The starting design was a 90-residue helical minibinder that lay with its first helix against the target, the ribonuclease P protein component from Candidatus Saccharibacteria.

Target sequence: MIASKYRFHGHGSLKFLYKNGQAVRSRYFTVRYITNSRRQQPRFAVVISKKVHKSAVGRNRIRRQVYERLRVDVLPRVKNVDIAVIVTNGEALSLAPGDLKSSLDAIFTQIIA

Starting design: GPQEMLDILLFANEQSDYPPELKKFVENIAENGSAEEAKKVLAKAQNPGAVEELREKYKDQMSDDDAKEFISFLIDILKLVIEIREAEAQ

Co-folded model of the target and the binder:
């Protein structure tokens, strides 16, 4: 549900983020991020592979949930940064909304300090 | 590692405006392709005429720049697939 202008388009900027960004790891997520001083607004991606969860419906559900947390909790607090949230553990799909929020908050406290 | 990069590039493929049949081709070779199959496609993609052949086939959907970008993207994917499959064989 995050607006298109806050999403990655094309593969080059995601590849750059992966190669050059910092990572914060948790039980359910790895968040990679990098400062992008050329941009005046952030970009977000939420990545989940079939190895983590086979169902496309399930992958789209968790993507929507994570994008909503990013829209509400992170977007107002960042500007010159590219961020990828990588879902690394399928148990994330079973998290209650409050637990999902708390898990992401713990990570983004480290990033936005 | 290379699997995390492949996952990121497959996300980029899913979000791209490339023709649907090309997106399906990328997804299939990344998920189901052997190292041998990926090497055959890689050799074809690296041929000097590959970009022009793709542009002609999809000229209603792709600019010359789009075709160049797709071929570069495909090469990145194939190299990762080969690396991953060969590591699994050890």
């Amino acid at each position: 549900m995050i607006a298109s202008k806050y999403r990655f388009h094309g593969h080059g900027s995601l590849k750059f983020l992966y190669k050059n960004g910092q990572a914060v790891r948790s039980r359910y997520f790895t968040v990679r991020y990098i400062t992008n001083s050329r941009r005046q607004q952030p970009r977000f991606a939420v990545v989940i592979s079939k190895k983590v969860h086979k169902s496309a419906v399930g992958r789209n559900r968790i993507r929507r949930q994570v994008y909503e947390r990013l829209r509400v909790d992170v977007l107002p607090r960042v500007k010159n940064v590219d961020i990828a949230v990588i879902v690394t553990n399928g148990e994330a799909l079973s998290l209650a909304p409050g637990d999902l929020k708390s898990s992401l908050d713990a990570i983004f406290t480290q990033i936005i300090a | 590692g290379p699997q995390e990069m492949l996952d990121i590039l497959l996300f980029a493929n899913e979000q791209s405006d490339y023709p649907p049949e090309l997106k399906k081709f990328v997804e299939n070779i990344a998920e189901n392709g052997s190292a041998e199959e990926a090497k055959k496609v890689l050799a074809k993609a690296q041929n000097p005429g590959a970009v022009e052949e793709l542009r002609e086939k999809y000229k209603d959907q792709m600019s010359d720049d789009d075709a160049k970008e797709f071929i570069s993207f495909l090469i990145d994917i194939l190299k990762l697939v080969i690396e991953i499959r060969e590591a699994e064989a050890q």

On that helix, Met5, Ile8, Leu9 and Phe11 covered a target surface that included His11, Leu14, Lys15, Tyr18 and Val47. Around them, binder Glu4, Glu14 and Asp76 formed salt bridges with target Arg32, Arg63 and Lys15, respectively, and binder Glu27 and Glu31 paired with target Lys50. All structures and effects described here came from computational prediction of the interface, and none was measured.

In the first trial, M5L was predicted to bind better and was carried forward. Methionine had rested against target Lys15, Tyr18 and Lys19. Leucine kept the contacts with Lys15 and Tyr18, and binder Ile8 gained one with target Val47. A shorter, less flexible hydrophobic side chain may have let the helix sit more snugly.

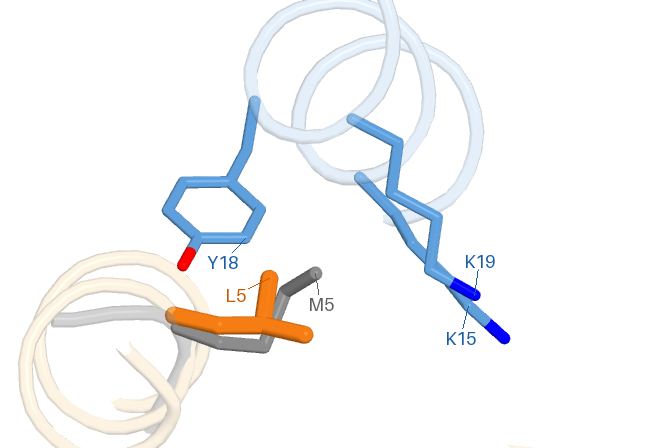
M5L is shown with the old side chain in gray, the new one in orange, and target Lys15, Tyr18 and Lys19 in blue. In every panel, a dashed line is a polar contact in that particular model; some don't hold up in repeat predictions, and the text doesn't count them.

D7Y, also in helix 1, gave a predicted loss against the best design so far. Tyrosine touched target Ser49, as aspartate had, and reached Lys51, but binder Gln3 lost its hydrogen bond to that lysine and binder Ile8 left target Val47. A small acid probably suited the basic loop better than a bulky ring.

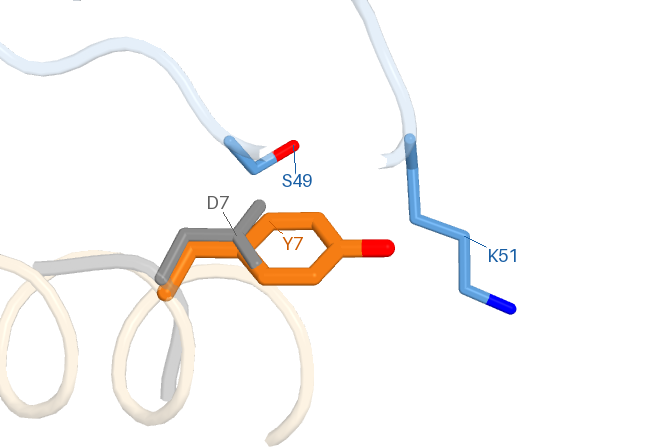
D7Y is shown beside target Ser49 and Lys51.

The combination of F11L, Q15D, E31I and F73L was predicted to bind worse. Binder Phe11 had contacted target Leu14, Ala45, Val46, Val47 and Arg63, whereas leucine reached only Val47. In helix 2, Ile31 still touched target Lys50 but could not form the salt bridge. Binder position 15 remained marginal, and Leu73 stayed on target His11. The reduced packing and the missing charge pair could both have contributed.

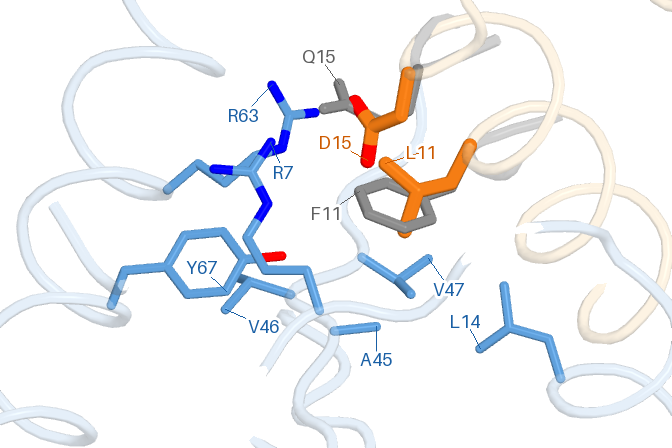
F11L and Q15D are drawn with target residues including Arg7, Leu14, Val47 and Arg63.

E4F produced a large predicted loss. Phenylalanine retained glutamate's contacts with target Tyr18 and Ile86 but gave up the salt bridge to Arg32. Binder Leu5 also left target Lys15, and binder Glu14 lost its bridge to target Arg63, suggesting that the rigid ring disturbed the seating of the helix.

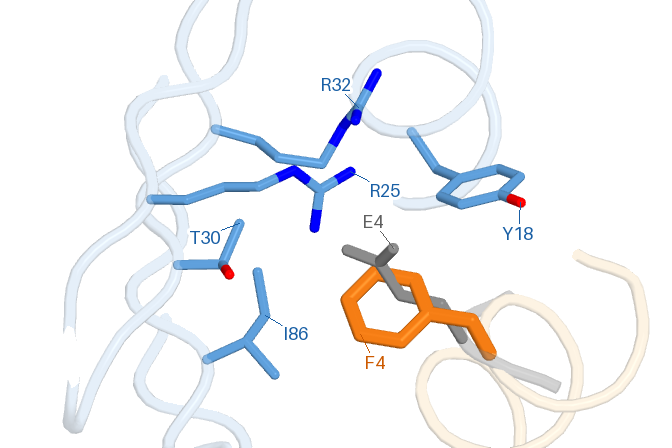
E4F appears among target Tyr18, Arg25, Thr30, Arg32 and Ile86.

With F11M and D76Q together, the design was predicted to bind far worse. The substitutions removed the ring lying against target Ala45 to Val47 and the helix 5 charge paired with target Lys15. The variant could not be placed reliably on the target, so no new contacts were available to explain the result.

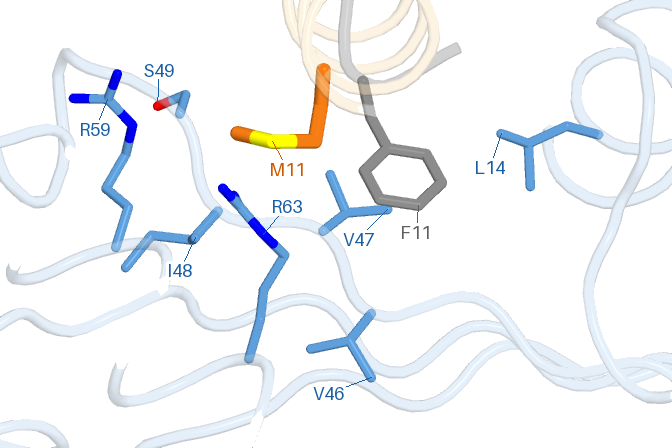
F11M is shown with target residues including Leu14, Val47, Arg59 and Arg63.

F11D brought a predicted gain and joined M5L in the best design so far. Of the ring's packing partners, aspartate still lay against target Val47, and it added a hydrogen bond to the Ile48 backbone and a salt bridge with Arg63. An available backbone group beside an arginine plausibly made this a good site for a carboxylate. Elsewhere, binder Asp7 paired with target Lys51, Gln15 met target Arg63, and Asp76 hydrogen-bonded to target His11, while binder Gln3, Glu4 and Ala12 lost interactions with target Lys51, Ile86 and His11, respectively.

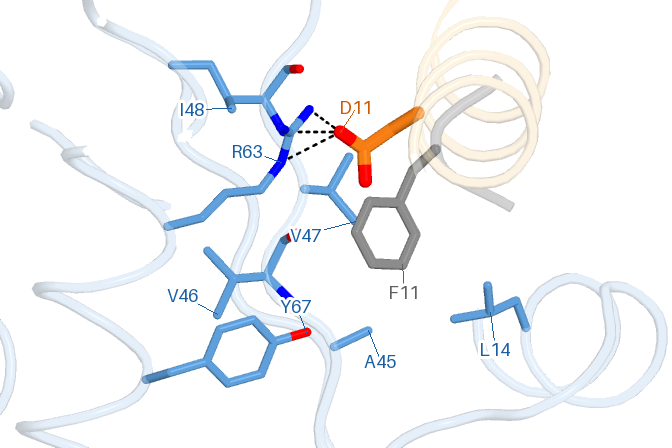
F11D is drawn with target residues including Val46, Val47, Ile48 and Arg63.

V81T left predicted binding about the same and was not kept. Neither side chain at this helix 5 position made lasting contact with the target, which probably explained the indifference.

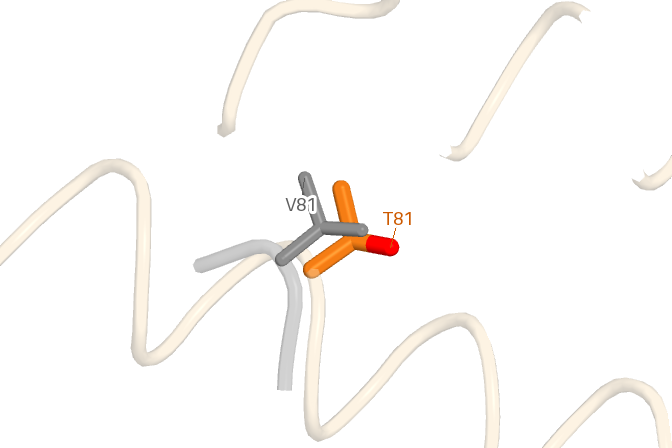
V81T is shown with no target residue near enough to be drawn.

A trial combining P2I, L5V, D11S and A12V resulted in a predicted loss. Serine still touched target Val47 but lacked aspartate's links to Ile48 and Arg63. Binder Val5 kept leucine's partners, positions 2 and 12 made little or no contact, and binder Gln15 gained a hydrogen bond to target Tyr67. Removal of the carboxylate was the likeliest cause, although it was not tested alone.

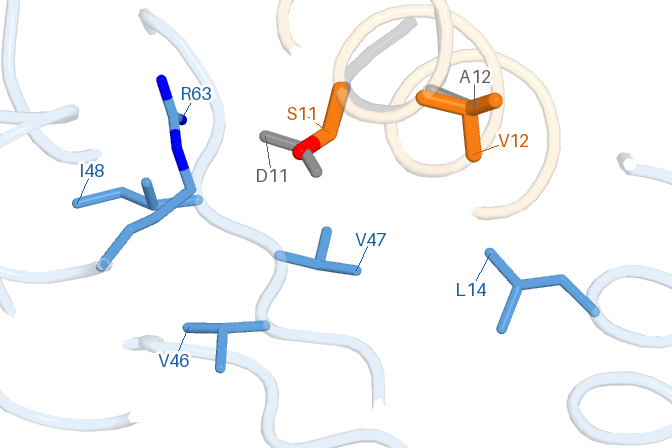
D11S and A12V appear with target Leu14, Val46, Val47, Ile48 and Arg63.

L9S was predicted to bind much worse. Leucine had leaned on the ring of target His11, while serine made no persistent contact. The small polar side chain was probably too short to cover the histidine.

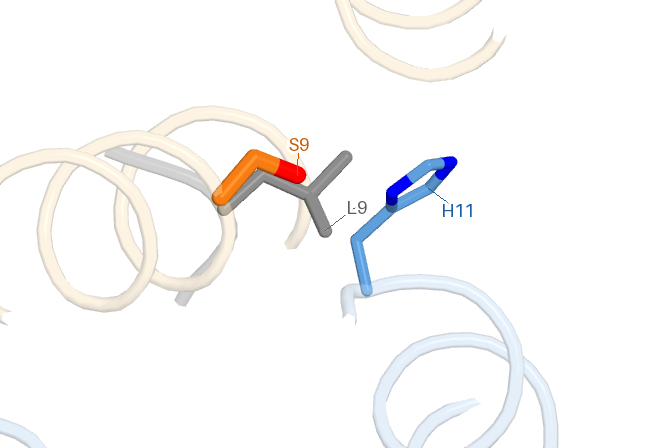
L9S is shown with target His11.

G1S and L9F together were predicted to bind better, and both were retained. At the binder's N terminus, serine preserved glycine's backbone hydrogen bond to target Tyr18. Phenylalanine kept leucine's contact with target His11 and extended to Lys15. That broader coverage pointed to Phe9 as the source of the gain, though a contribution from Ser1 could not be excluded.

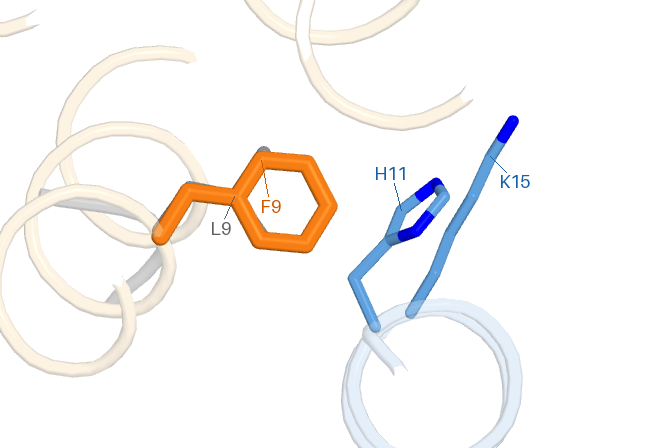
L9F is drawn beside target His11 and Lys15.

At the same position, F9H caused a large predicted loss. Histidine remained against target His11 but no longer touched Lys15, and binder Glu69 lost its hydrogen bonds to the side chain and backbone of target His11. A ring alone was apparently insufficient; considered with leucine and serine, the result suggested a need for nonpolar bulk.

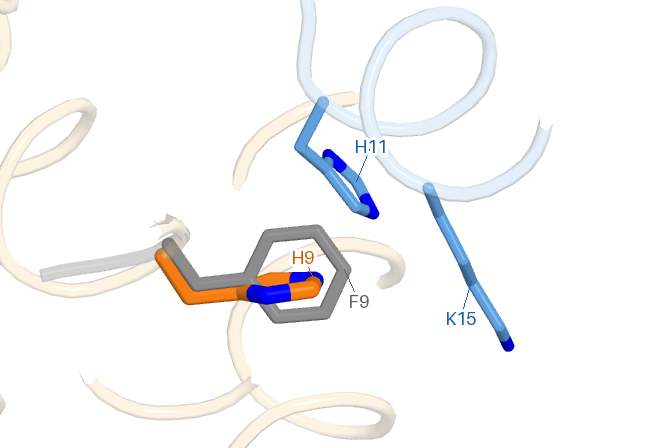
F9H is drawn beside target His11 and Lys15.

The pair L5K and D7A was predicted to bind far worse. Lysine kept leucine's contact with target Tyr18 but not with Lys15, alanine only grazed target Ser49 where aspartate had rested, and binder Asp76 stopped packing against target His11. Both substitutions made the binder more positive opposite a lysine-rich surface, a plausible penalty that could not be divided between them.

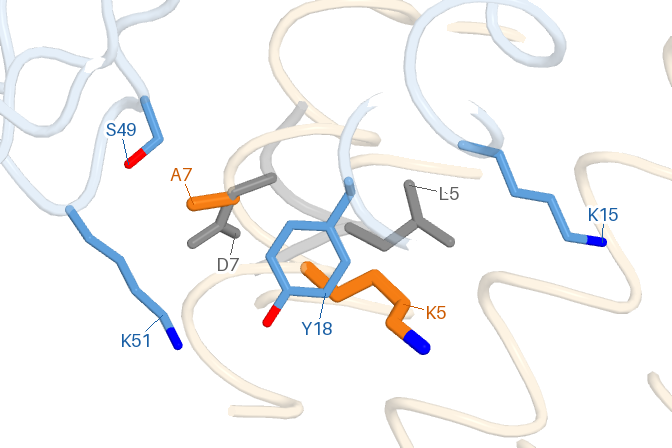
L5K and D7A appear with target Lys15, Tyr18, Ser49 and Lys51.

D66E made no appreciable difference to predicted binding and was set aside. It preserved the charge at a helix 5 position where neither residue consistently reached the target.

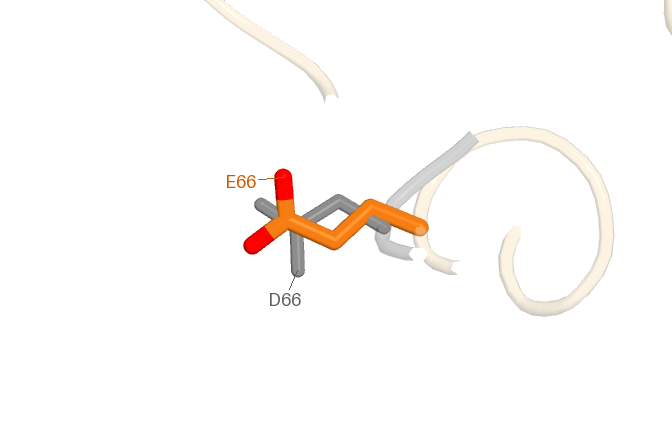
D66E is shown without target residues, none being close enough to draw.

Predicted binding was also essentially unchanged by N13L with F73L, and the pair was not adopted. Binder position 13 had no stable target contact before or after. In helix 5, leucine took over phenylalanine's contact with target His11, suggesting that position 73 did not need a ring.

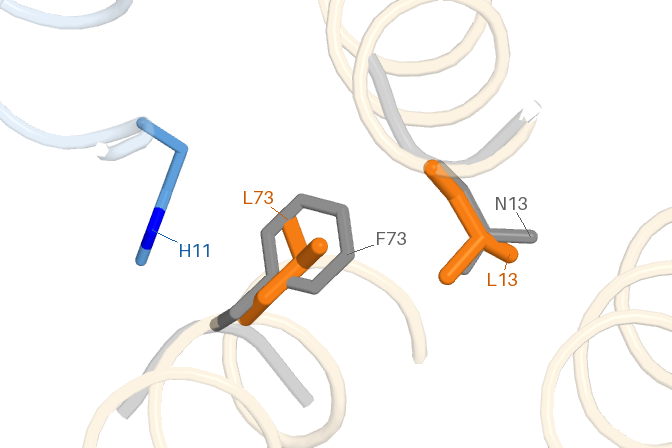
F73L and N13L are shown with target His11.

E4M was predicted to bind about as well as the best design so far, which kept Glu4. Methionine stayed on target Tyr18 and gave up the salt bridge to Arg32. The bridge therefore seemed dispensable here, and the earlier loss with E4F may have reflected shape more than charge, although the surrounding design had since changed.

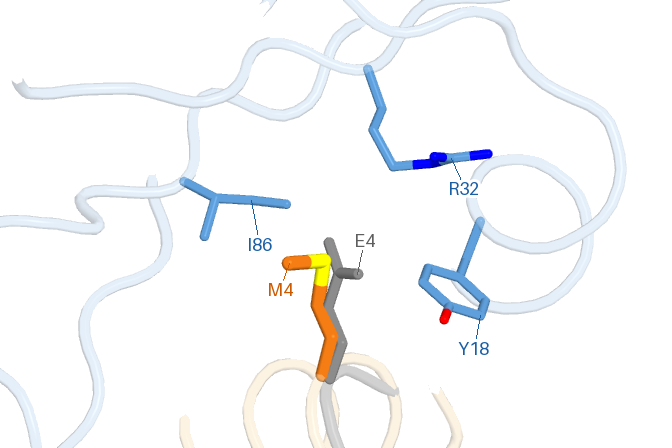
E4M is drawn with target Tyr18, Arg32 and Ile86.

Together, Q3E, F9Y, A12F and F73L yielded a predicted gain, and all were carried forward. Where binder Ala12 had only brushed target Leu14, phenylalanine lay across His9, Gly10, His11 and Leu14. Binder Tyr9 and Leu73 kept their predecessors' partners, and position 3 still scarcely reached target Lys51. Binder Gln15 gained a hydrogen bond to the backbone of target Val46, while Glu4 lost its bridge to target Arg32 and Ile8 its contact with target Val47. The added packing of Phe12 offered the simplest explanation, but no variant isolated it.

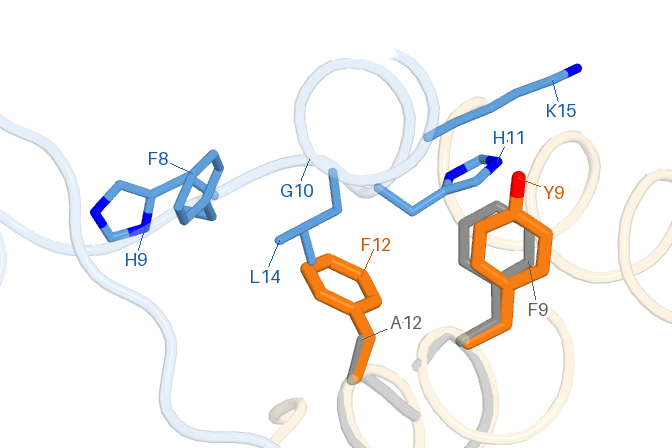
A12F and F9Y appear with target Phe8, His9, Gly10, His11, Leu14 and Lys15.

D7Q, Y9D, S72A and D76E in combination led to a large predicted loss. Beforehand, binder Asp7 had paired with target Lys51, binder Tyr9 and Asp76 had engaged target His11 and Lys15, and binder Ser72 had been peripheral. No dependable arrangement of the complex emerged, leaving the new contacts unknown. Earlier trials made the small polar residue at position 9 one possible cause.

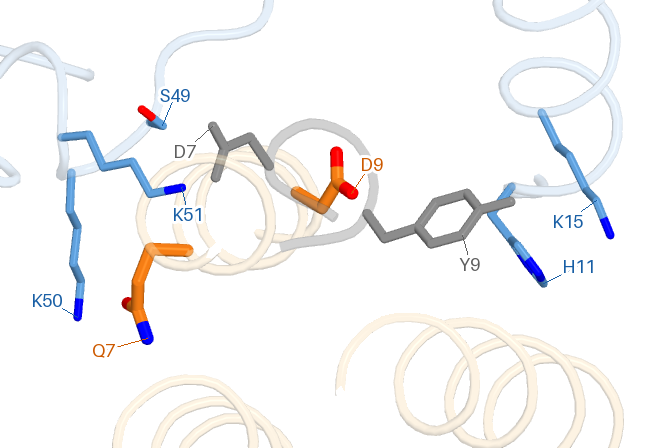
D7Q and Y9D are laid onto the earlier design's pose, with target His11, Lys15, Ser49, Lys50 and Lys51.

S1Y with L5Y was predicted to bind worse. Binder residue 1 lost its backbone hydrogen bond to target Tyr18, and Tyr5 merely kept leucine's contact with that ring. Binder Gln15 gained a hydrogen bond to target Arg7, but Asp76 no longer packed against target His11. The two large side chains may have fitted poorly at this end of the helix.

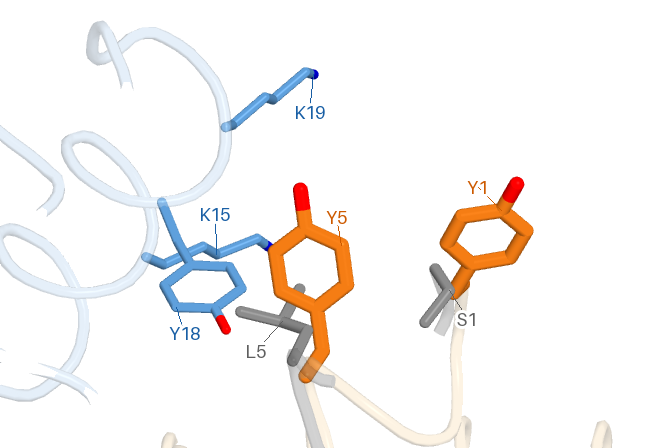
L5Y and S1Y are shown with target Lys15, Tyr18 and Lys19.

The best design overall carried G1S, Q3E, M5L, L9Y, F11D, A12F and F73L, and was predicted to bind far better than the starting design.

Final design: SPEELLDIYLDFNEQSDYPPELKKFVENIAENGSAEEAKKVLAKAQNPGAVEELREKYKDQMSDDDAKEFISLLIDILKLVIEIREAEAQ

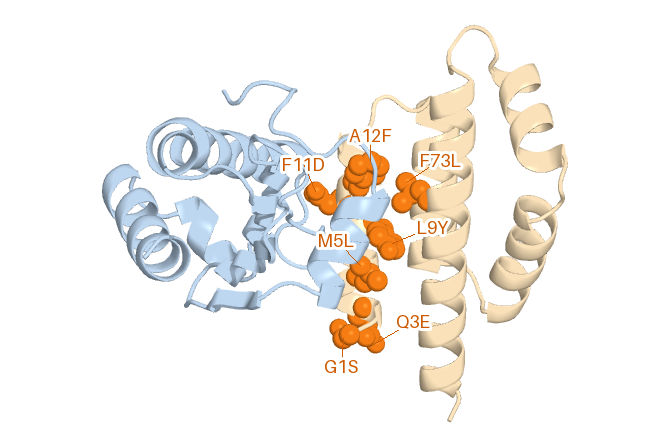
The whole final complex is shown with the target in pale blue, the binder in pale orange, and side chains that differ from the start as orange spheres.

Overall, the predictions favored a binder whose first helix covered target His11, Leu14, Lys15 and Tyr18 with hydrophobic side chains: leucine at position 5, the original isoleucine at 8, phenylalanine or tyrosine at 9, and probably phenylalanine at 12. Toward the target's basic residues they favored acids, most clearly Asp11 against target Arg63 and the Ile48 backbone, along with Asp7 near target Lys51. Binder Glu14, Glu27, Glu31, Glu69 and Asp76 supplied further polar contacts, though none was tested alone. Binder position 4 accepted flexible glutamate or methionine, and position 73 accepted leucine or phenylalanine.

The predictions disfavored serine or histidine at binder position 9, phenylalanine at 4 and tyrosine at 7. With less certainty, because the substitutions came in groups, they also argued against crowding the N terminus with rings, removing the acids at 7, 11, 31 or 76, and placing a positive charge opposite this basic surface.